A tryptophan set in a loop is the most distinctive residue of this largely helical site on the Rab-GAP TBC domain of zebrafish (Danio rerio) Protein broad-minded. Facing it is a 90-residue minibinder. All structures and binding effects here are computed predictions, not laboratory measurements.

Target: YVEMLLKAEVPLVFSAFRMSGFTPSQICVQWLGQCFWNYLDWPEICQYVTTCVIMGPDYQVYMCVSALRHLQQDILQHTQTQDLQVFLKEEPIQGFRVSNYLEYMEGLERSYR

Starting binder: MFDAVIRLAERFERDVPDTPEALYRIVRDLQREMARYELYNRRAALQIVRRYMRESDPRNIRDLLRVIIPILREVSRENEREARRRRRNN

A model of the two together, with the target as the first chain:
Amino acid sequence: YVEMLLKAEVPLVFSAFRMSGFTPSQICVQWLGQCFWNYLDWPEICQYVTTCVIMGPDYQVYMCVSALRHLQQDILQHTQTQDLQVFLKEEPIQGFRVSNYLEYMEGLERSYR
Amino acid sequence: MFDAVIRLAERFERDVPDTPEALYRIVRDLQREMARYELYNRRAALQIVRRYMRESDPRNIRDLLRVIIPILREVSRENEREARRRRRNN
């Protein structure tokens, strides 16, 4: 499900994952399983939790797509599999603001639900 | 309308560890309860979330639940208004 959205919405990022052998589902499971703990500042974790409780589990997927869209330039700079995996698993998602992507996530809901 | 999910959130607020595992369970369980209800105006619900979250500064998971509970109440009231509007249009 996240792979389909990523291919449609962020095709260069999808291609980077495909070439690397690291999957979008692998990082999404890790981010969502920890509620982005250690990846986002606490106010952003609060935004994520509240949005997803009210709007439902599809917004967790939209959240992951938005985070990957935010990281596009950084992802494209990590050309080797080990570099991409280490970057996504070990680094904070710097500069990501949930409020900047709420309209984008609404758009994903309208387009793909 | 949202009585069950509000009661669940209030239970969590009374006795919640401040850990990521507790937060994951809160999201999972509240989402499961919310799935019992249909949101008739999803844009309005999201705008309510935006407004409350902009005006709050929760310091921990308990504080966050103290923000989520009034959000649920307001979304419930908005959902009731929309449900009545739809009945009048039938």

Binder helix 2 runs from that tryptophan, Trp37, across the target's Val49 and Val53. Helices 3 and 4 cover target Cys46, Thr50 and Ile54, and helix 3 also reaches the target's acidic Glu106 and Glu109. Every mutation is in the binder, and each trial is compared with the parent, the best design so far.

Could Y24V give the binder a tighter hold on the target?

Result: Yes, a slightly tighter hold is predicted, and this becomes the parent. On helix 2, Tyr24 lies against target Gly33 and Cys35, whereas valine meets Gln34 and Cys35. A compact side chain may settle more easily where this target helix turns into a loop.

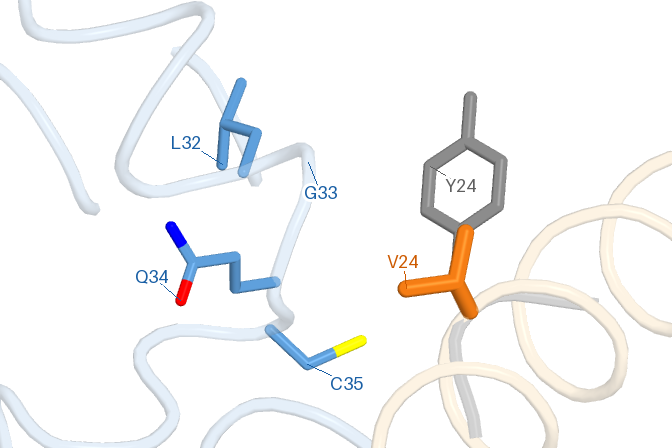
Y24V beside target Gly33, Gln34 and Cys35, with the old side chain gray, the new one orange and target residues blue. Dashes in these pictures mark polar contacts in a single prediction; the text counts only contacts that most of the models share.

If P20Y/R43H/R50H/I68N were made, would binding suffer?

Result: Yes, predicted binding suffers badly. In the parent, Pro20, Arg50 and Ile68 rest on target Trp37, Leu102 and Thr50 respectively, and Arg43 grazes target Glu106. The variant cannot be placed reliably, so its contacts are unknown. Polar asparagine in place of a packed isoleucine is one possible cause.

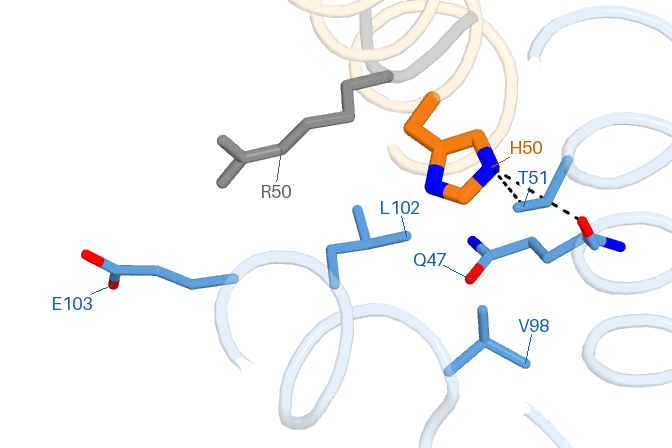
R50H near target Gln47, Leu102 and Glu103.

Would dropping R43H from the panel mean missing a better binder?

Result: No, it is predicted to bind about the same, so the parent stays. On helix 3, histidine packs against target Glu106 and hydrogen-bonds to it, where arginine only brushes it. A new hydrogen bond need not bring a net gain, perhaps because both partners must give up water to form it.

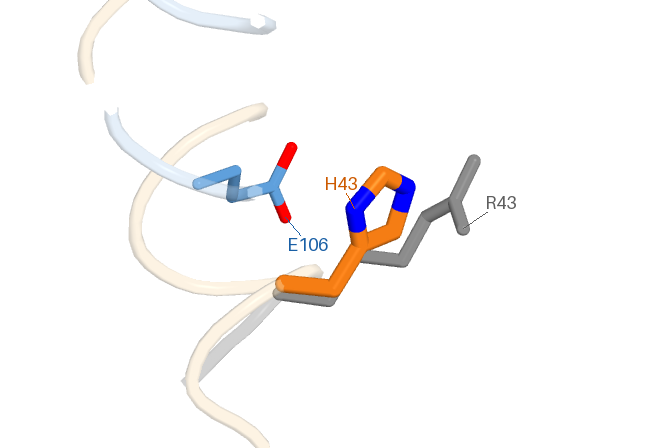
R43H beside target Glu106.

Where does V27Y/L64H/I68Y/V75Y stand relative to the parent?

Result: Far behind in predicted binding. The tyrosines keep their predecessors' target partners, Val49, Thr50 and Ile54, and binder Tyr27 adds a hydrogen bond to target Thr50. But His64 loses leucine's packing on target Cys46 and Val49, the binder shifts, and its Leu23 leaves target Cys35, Trp37 and Val49. The rings may together be too bulky for this close-fitting face.

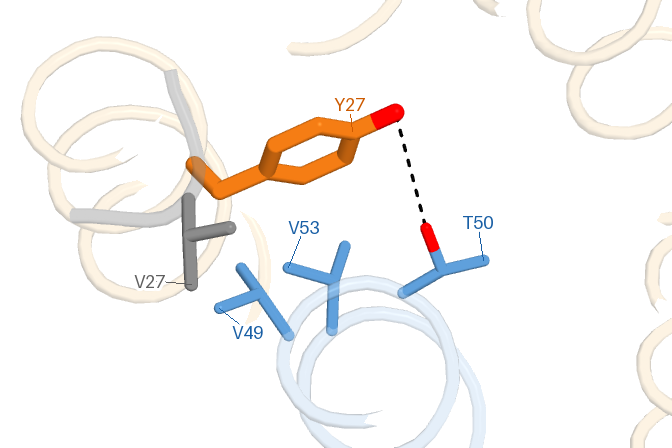
V27Y near target Val49, Thr50 and Val53, with the old binder laid onto the new pose.

Would R43H/Y52R/I71V hurt how this binder sticks to the target?

Result: No, it is predicted to help slightly, and all three mutations carry forward. His43 again hydrogen-bonds to target Glu106. On helix 4, Val71 keeps isoleucine's contact with target Ile54 and adds Thr50, while binder position 52 has no lasting contact before or after. Since R43H alone is neutral, the gain probably needs at least one of its companions.

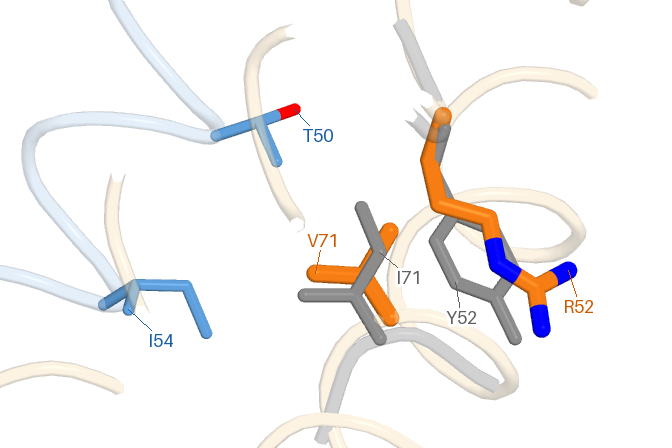
I71V and Y52R, shown with target Thr50 and Ile54.

Could P20E/L23F/L39V/V75L tighten the binder's hold?

Result: No, the modelled hold is looser. Phe23 extends leucine's contacts to target Trp42 and Ile45, while Glu20 stays on target Trp37 and Leu75 on target Ile54. However, the shorter Val39 nearly loses that isoleucine, and binder Gln31 loses its hydrogen bond to the backbone of target Cys52. Extra bulk at one end of helix 2 may disturb the fit farther along.

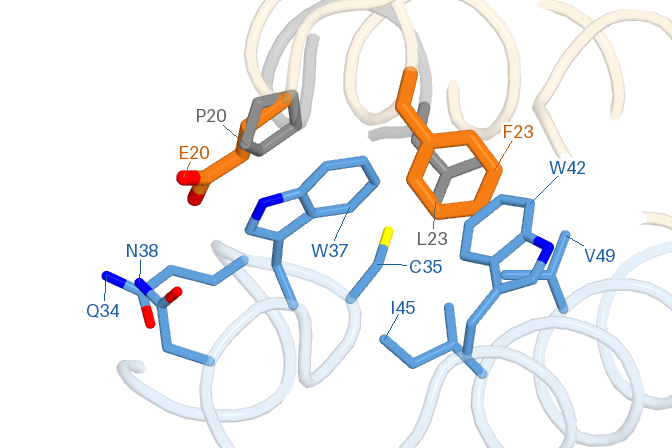
L23F and P20E near target Cys35, Trp37, Trp42 and Ile45.

If Q31I/V49I/L72I/V75I were made, would binding suffer?

Result: Yes, binding is expected to suffer. The parent's Gln31 hydrogen-bonds to target Gln60 and the Cys52 backbone. Isoleucine fills the same spot, but its side chain can form neither bond, a plausible cost. The other new isoleucines all keep contact with target Ile54, though binder position 49 trades target Thr51 for Met55.

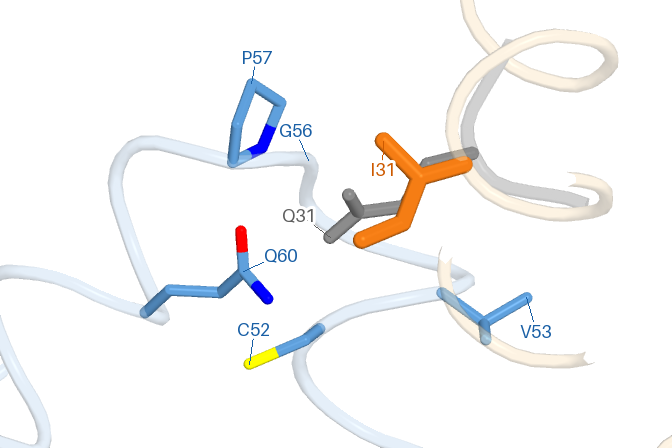
Q31I beside target Cys52, Pro57 and Gln60.

Would leaving out Q31L/H43R/M53F mean missing a better binder?

Result: No, predicted binding declines. Binder Leu31 touches target Gly56 and Pro57 but lacks glutamine's hydrogen bonds. Arg43 forms a salt bridge with target Glu106 while nearing the target's like-charged Arg110, and Phe53 keeps methionine's partners. Losing the Gln31 backbone bond again accompanies a setback, which suggests it matters, although no trial isolates it.

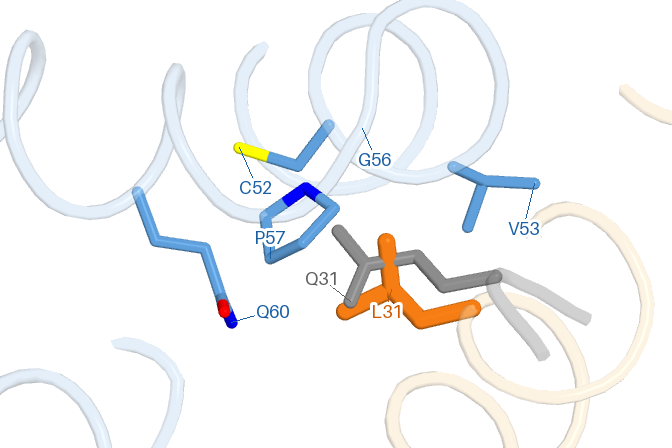
Q31L near target Cys52, Gly56, Pro57 and Gln60.

How does M1P/V5A/H43R/R86Q compare with the parent?

Result: Level in computed binding, so the parent stays. Binder positions 1, 5 and 86 have no stable target contact in either form. Arg43 still lies against target Glu106 without histidine's hydrogen bond, another sign that this bond may be worth little.

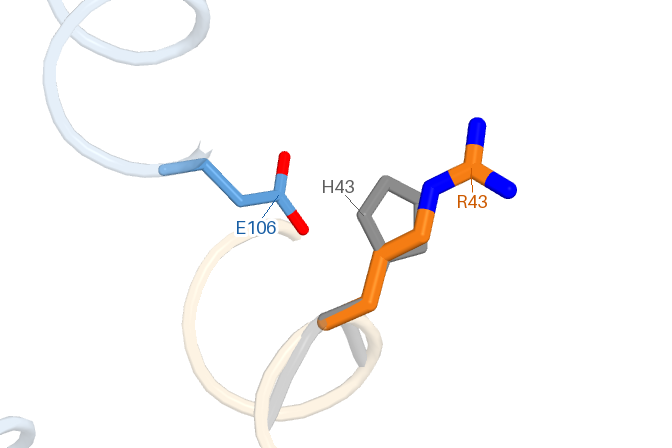
H43R beside target Glu106.

Would R50K/P58F/I68V hurt how the binder sticks?

Result: Yes, it is predicted to hurt. On helix 3, Lys50 keeps arginine's contact with target Leu102 but loses the salt bridge to Glu103, perhaps because lysine has less reach. In the binder's loop, Phe58 retains proline's backbone hydrogen bond to target Trp42 and adds packing there, while the smaller Val68 stays on target Thr50. The lost bridge is a reasonable suspect, though the other mutations may contribute.

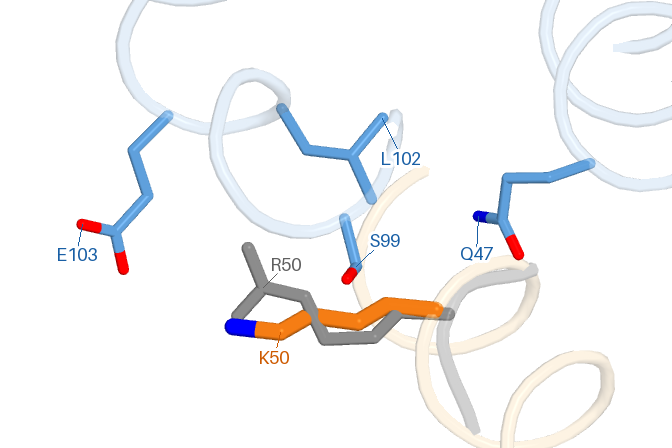
R50K near target Leu102 and Glu103.

Could E10R/D15N/H43R/V71I give a tighter hold?

Result: No, the predicted hold stays similar, and the parent is kept. Binder positions 10 and 15, on helix 1, remain off the interface. Arg43 swaps a hydrogen bond for a salt bridge with target Glu106, and Ile71 keeps target Ile54 but loses Thr50. Both positions appear to tolerate their original residues.

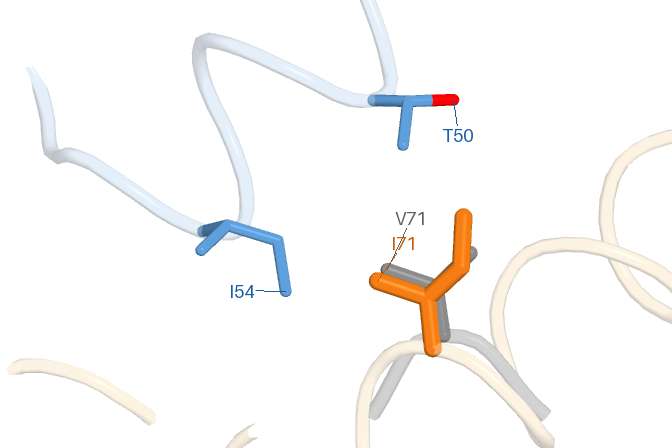
V71I beside target Thr50 and Ile54.

If P20I/V49I/L64E/V71R were made, would binding suffer?

Result: Yes, modelled binding suffers severely. No dependable arrangement of the complex emerges, leaving only the old contacts as clues. Binder Pro20 meets target Trp37, and binder Val49 meets target Thr50, Thr51 and Ile54. On helix 4, Leu64 covers target Trp42, Cys46 and Val49, while Val71 covers target Thr50 and Ile54. Burying charges at these last two positions is probably costly.

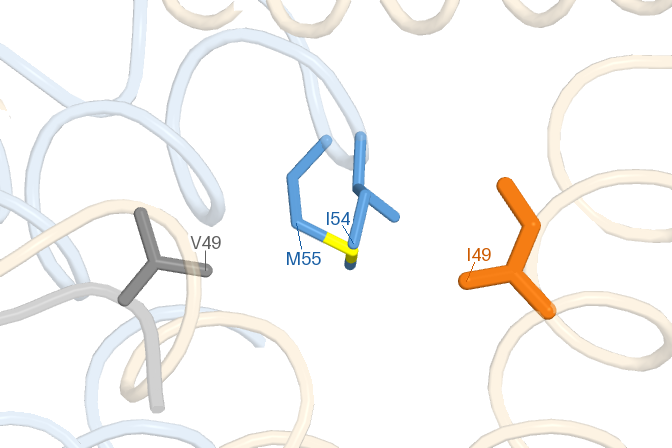
V49I near target Ile54 and Met55, with the old binder laid onto the new pose.

Would passing over M1G/V5P/F12H/D63E mean missing a better binder?

Result: Yes, it is predicted to bind better, and it becomes the parent. The mutations lie at the binder's N-terminus and in helices 1 and 4, and none holds a steady target contact before or after. Elsewhere, binder Met34 loses its contact with target Val53. The contacts do not explain this gain.

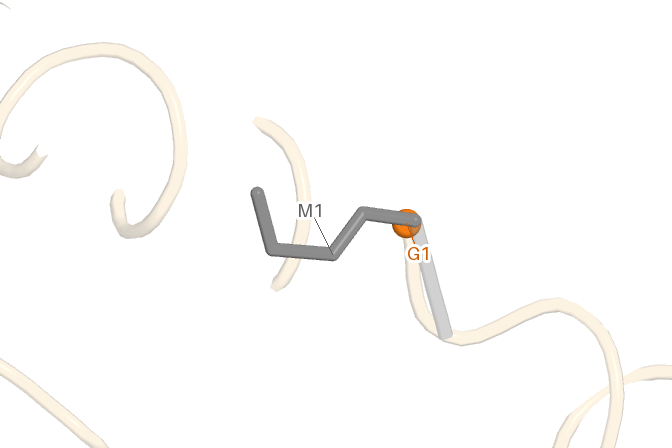
M1G, with no target residue close enough to be drawn.

Where does N60I stand relative to the parent?

Result: Level in predicted binding, so it is not kept. Asparagine and isoleucine alike only skim target Trp42 from this binder loop. The neighboring Arg59 gains a backbone hydrogen bond to that tryptophan and binder Ile61 settles against it, with no evident benefit.

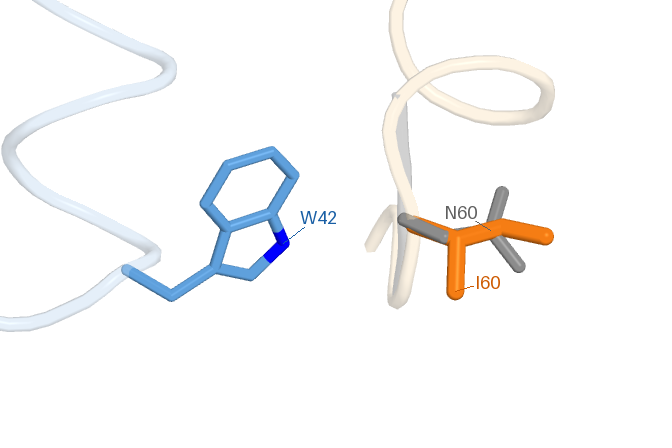
N60I beside target Trp42.

Would L23D/M53Y/I68Q hurt how the binder sticks?

Result: Yes, it is predicted to hurt greatly. The parent's Leu23 nestles among target Cys35, Trp37 and Val49, its Met53 spans target Cys46, Gln47 and Thr50, and its Ile68 also meets that threonine. The variant's placement is too uncertain to give new contacts. Adding charge, bulk and polarity to this hydrophobic face likely spoils the fit.

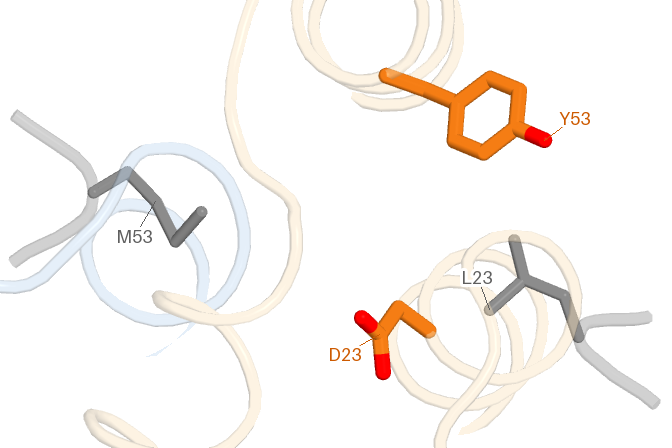
L23D and M53Y, with the old binder laid onto the new pose and no target residue close enough to be drawn.

Could L72Q give the binder a tighter hold?

Result: No, the predicted hold is far looser. On helix 4, Leu72 presses against target Ile54, whereas glutamine finds no lasting partner. Binder Leu39 also loses that isoleucine, and binder Arg42 and Leu46 lose packing on target Glu109 and Glu106. Here a single mutation is responsible, suggesting that nonpolar cover over Ile54 steadies the wider interface.

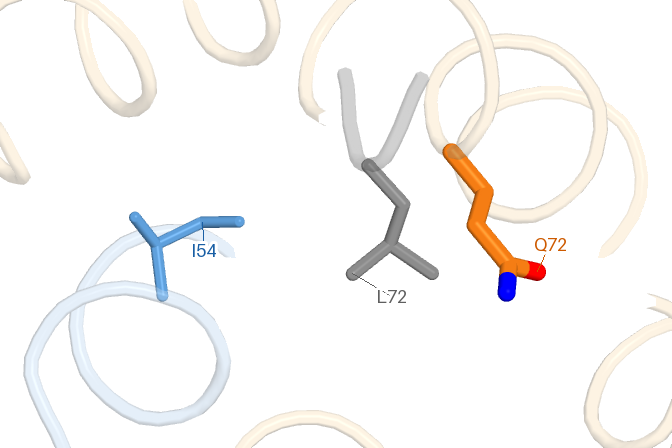
L72Q beside target Ile54.

The best design overall carries M1G/V5P/F12H/Y24V/R43H/Y52R/D63E/I71V. It is predicted to bind far better than the starting binder, and its interface is modelled with confidence.

Final binder: GFDAPIRLAERHERDVPDTPEALVRIVRDLQREMARYELYNRHAALQIVRRRMRESDPRNIRELLRVIIPVLREVSRENEREARRRRRNN

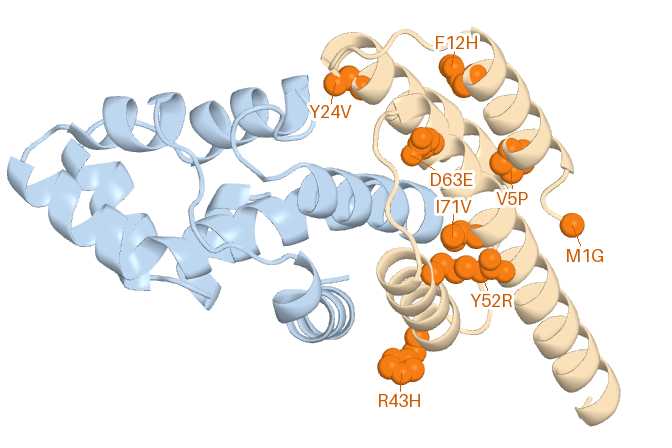
The whole final complex, with the target pale blue, the binder pale orange and side chains that differ from the start as orange spheres.

Against this target, the predictions favor a closely fitted hydrophobic face of moderately sized side chains. Binder Leu72 on target Ile54 has the most direct support, with binder Leu39, Val49, Val71 and Val75 around it. Binder Leu23, Val27, Met53, Leu64 and Ile68 extend that face across target Trp37, Cys46, Val49 and Thr50, though their evidence comes from combined mutations. At binder position 24, valine is slightly preferred to tyrosine.

Around that face, the predictions appear to favor specific polar partners: binder Gln31 for target Gln60 and the Cys52 backbone, and binder Arg50 for target Glu103. Binder Arg42 pairs with target Glu109 but is never varied, and binder position 43 accepts histidine or arginine. The changes to avoid, by these predictions, are polar or charged residues in the hydrophobic face, several large rings crowded into it, and nonpolar replacements for binder Gln31.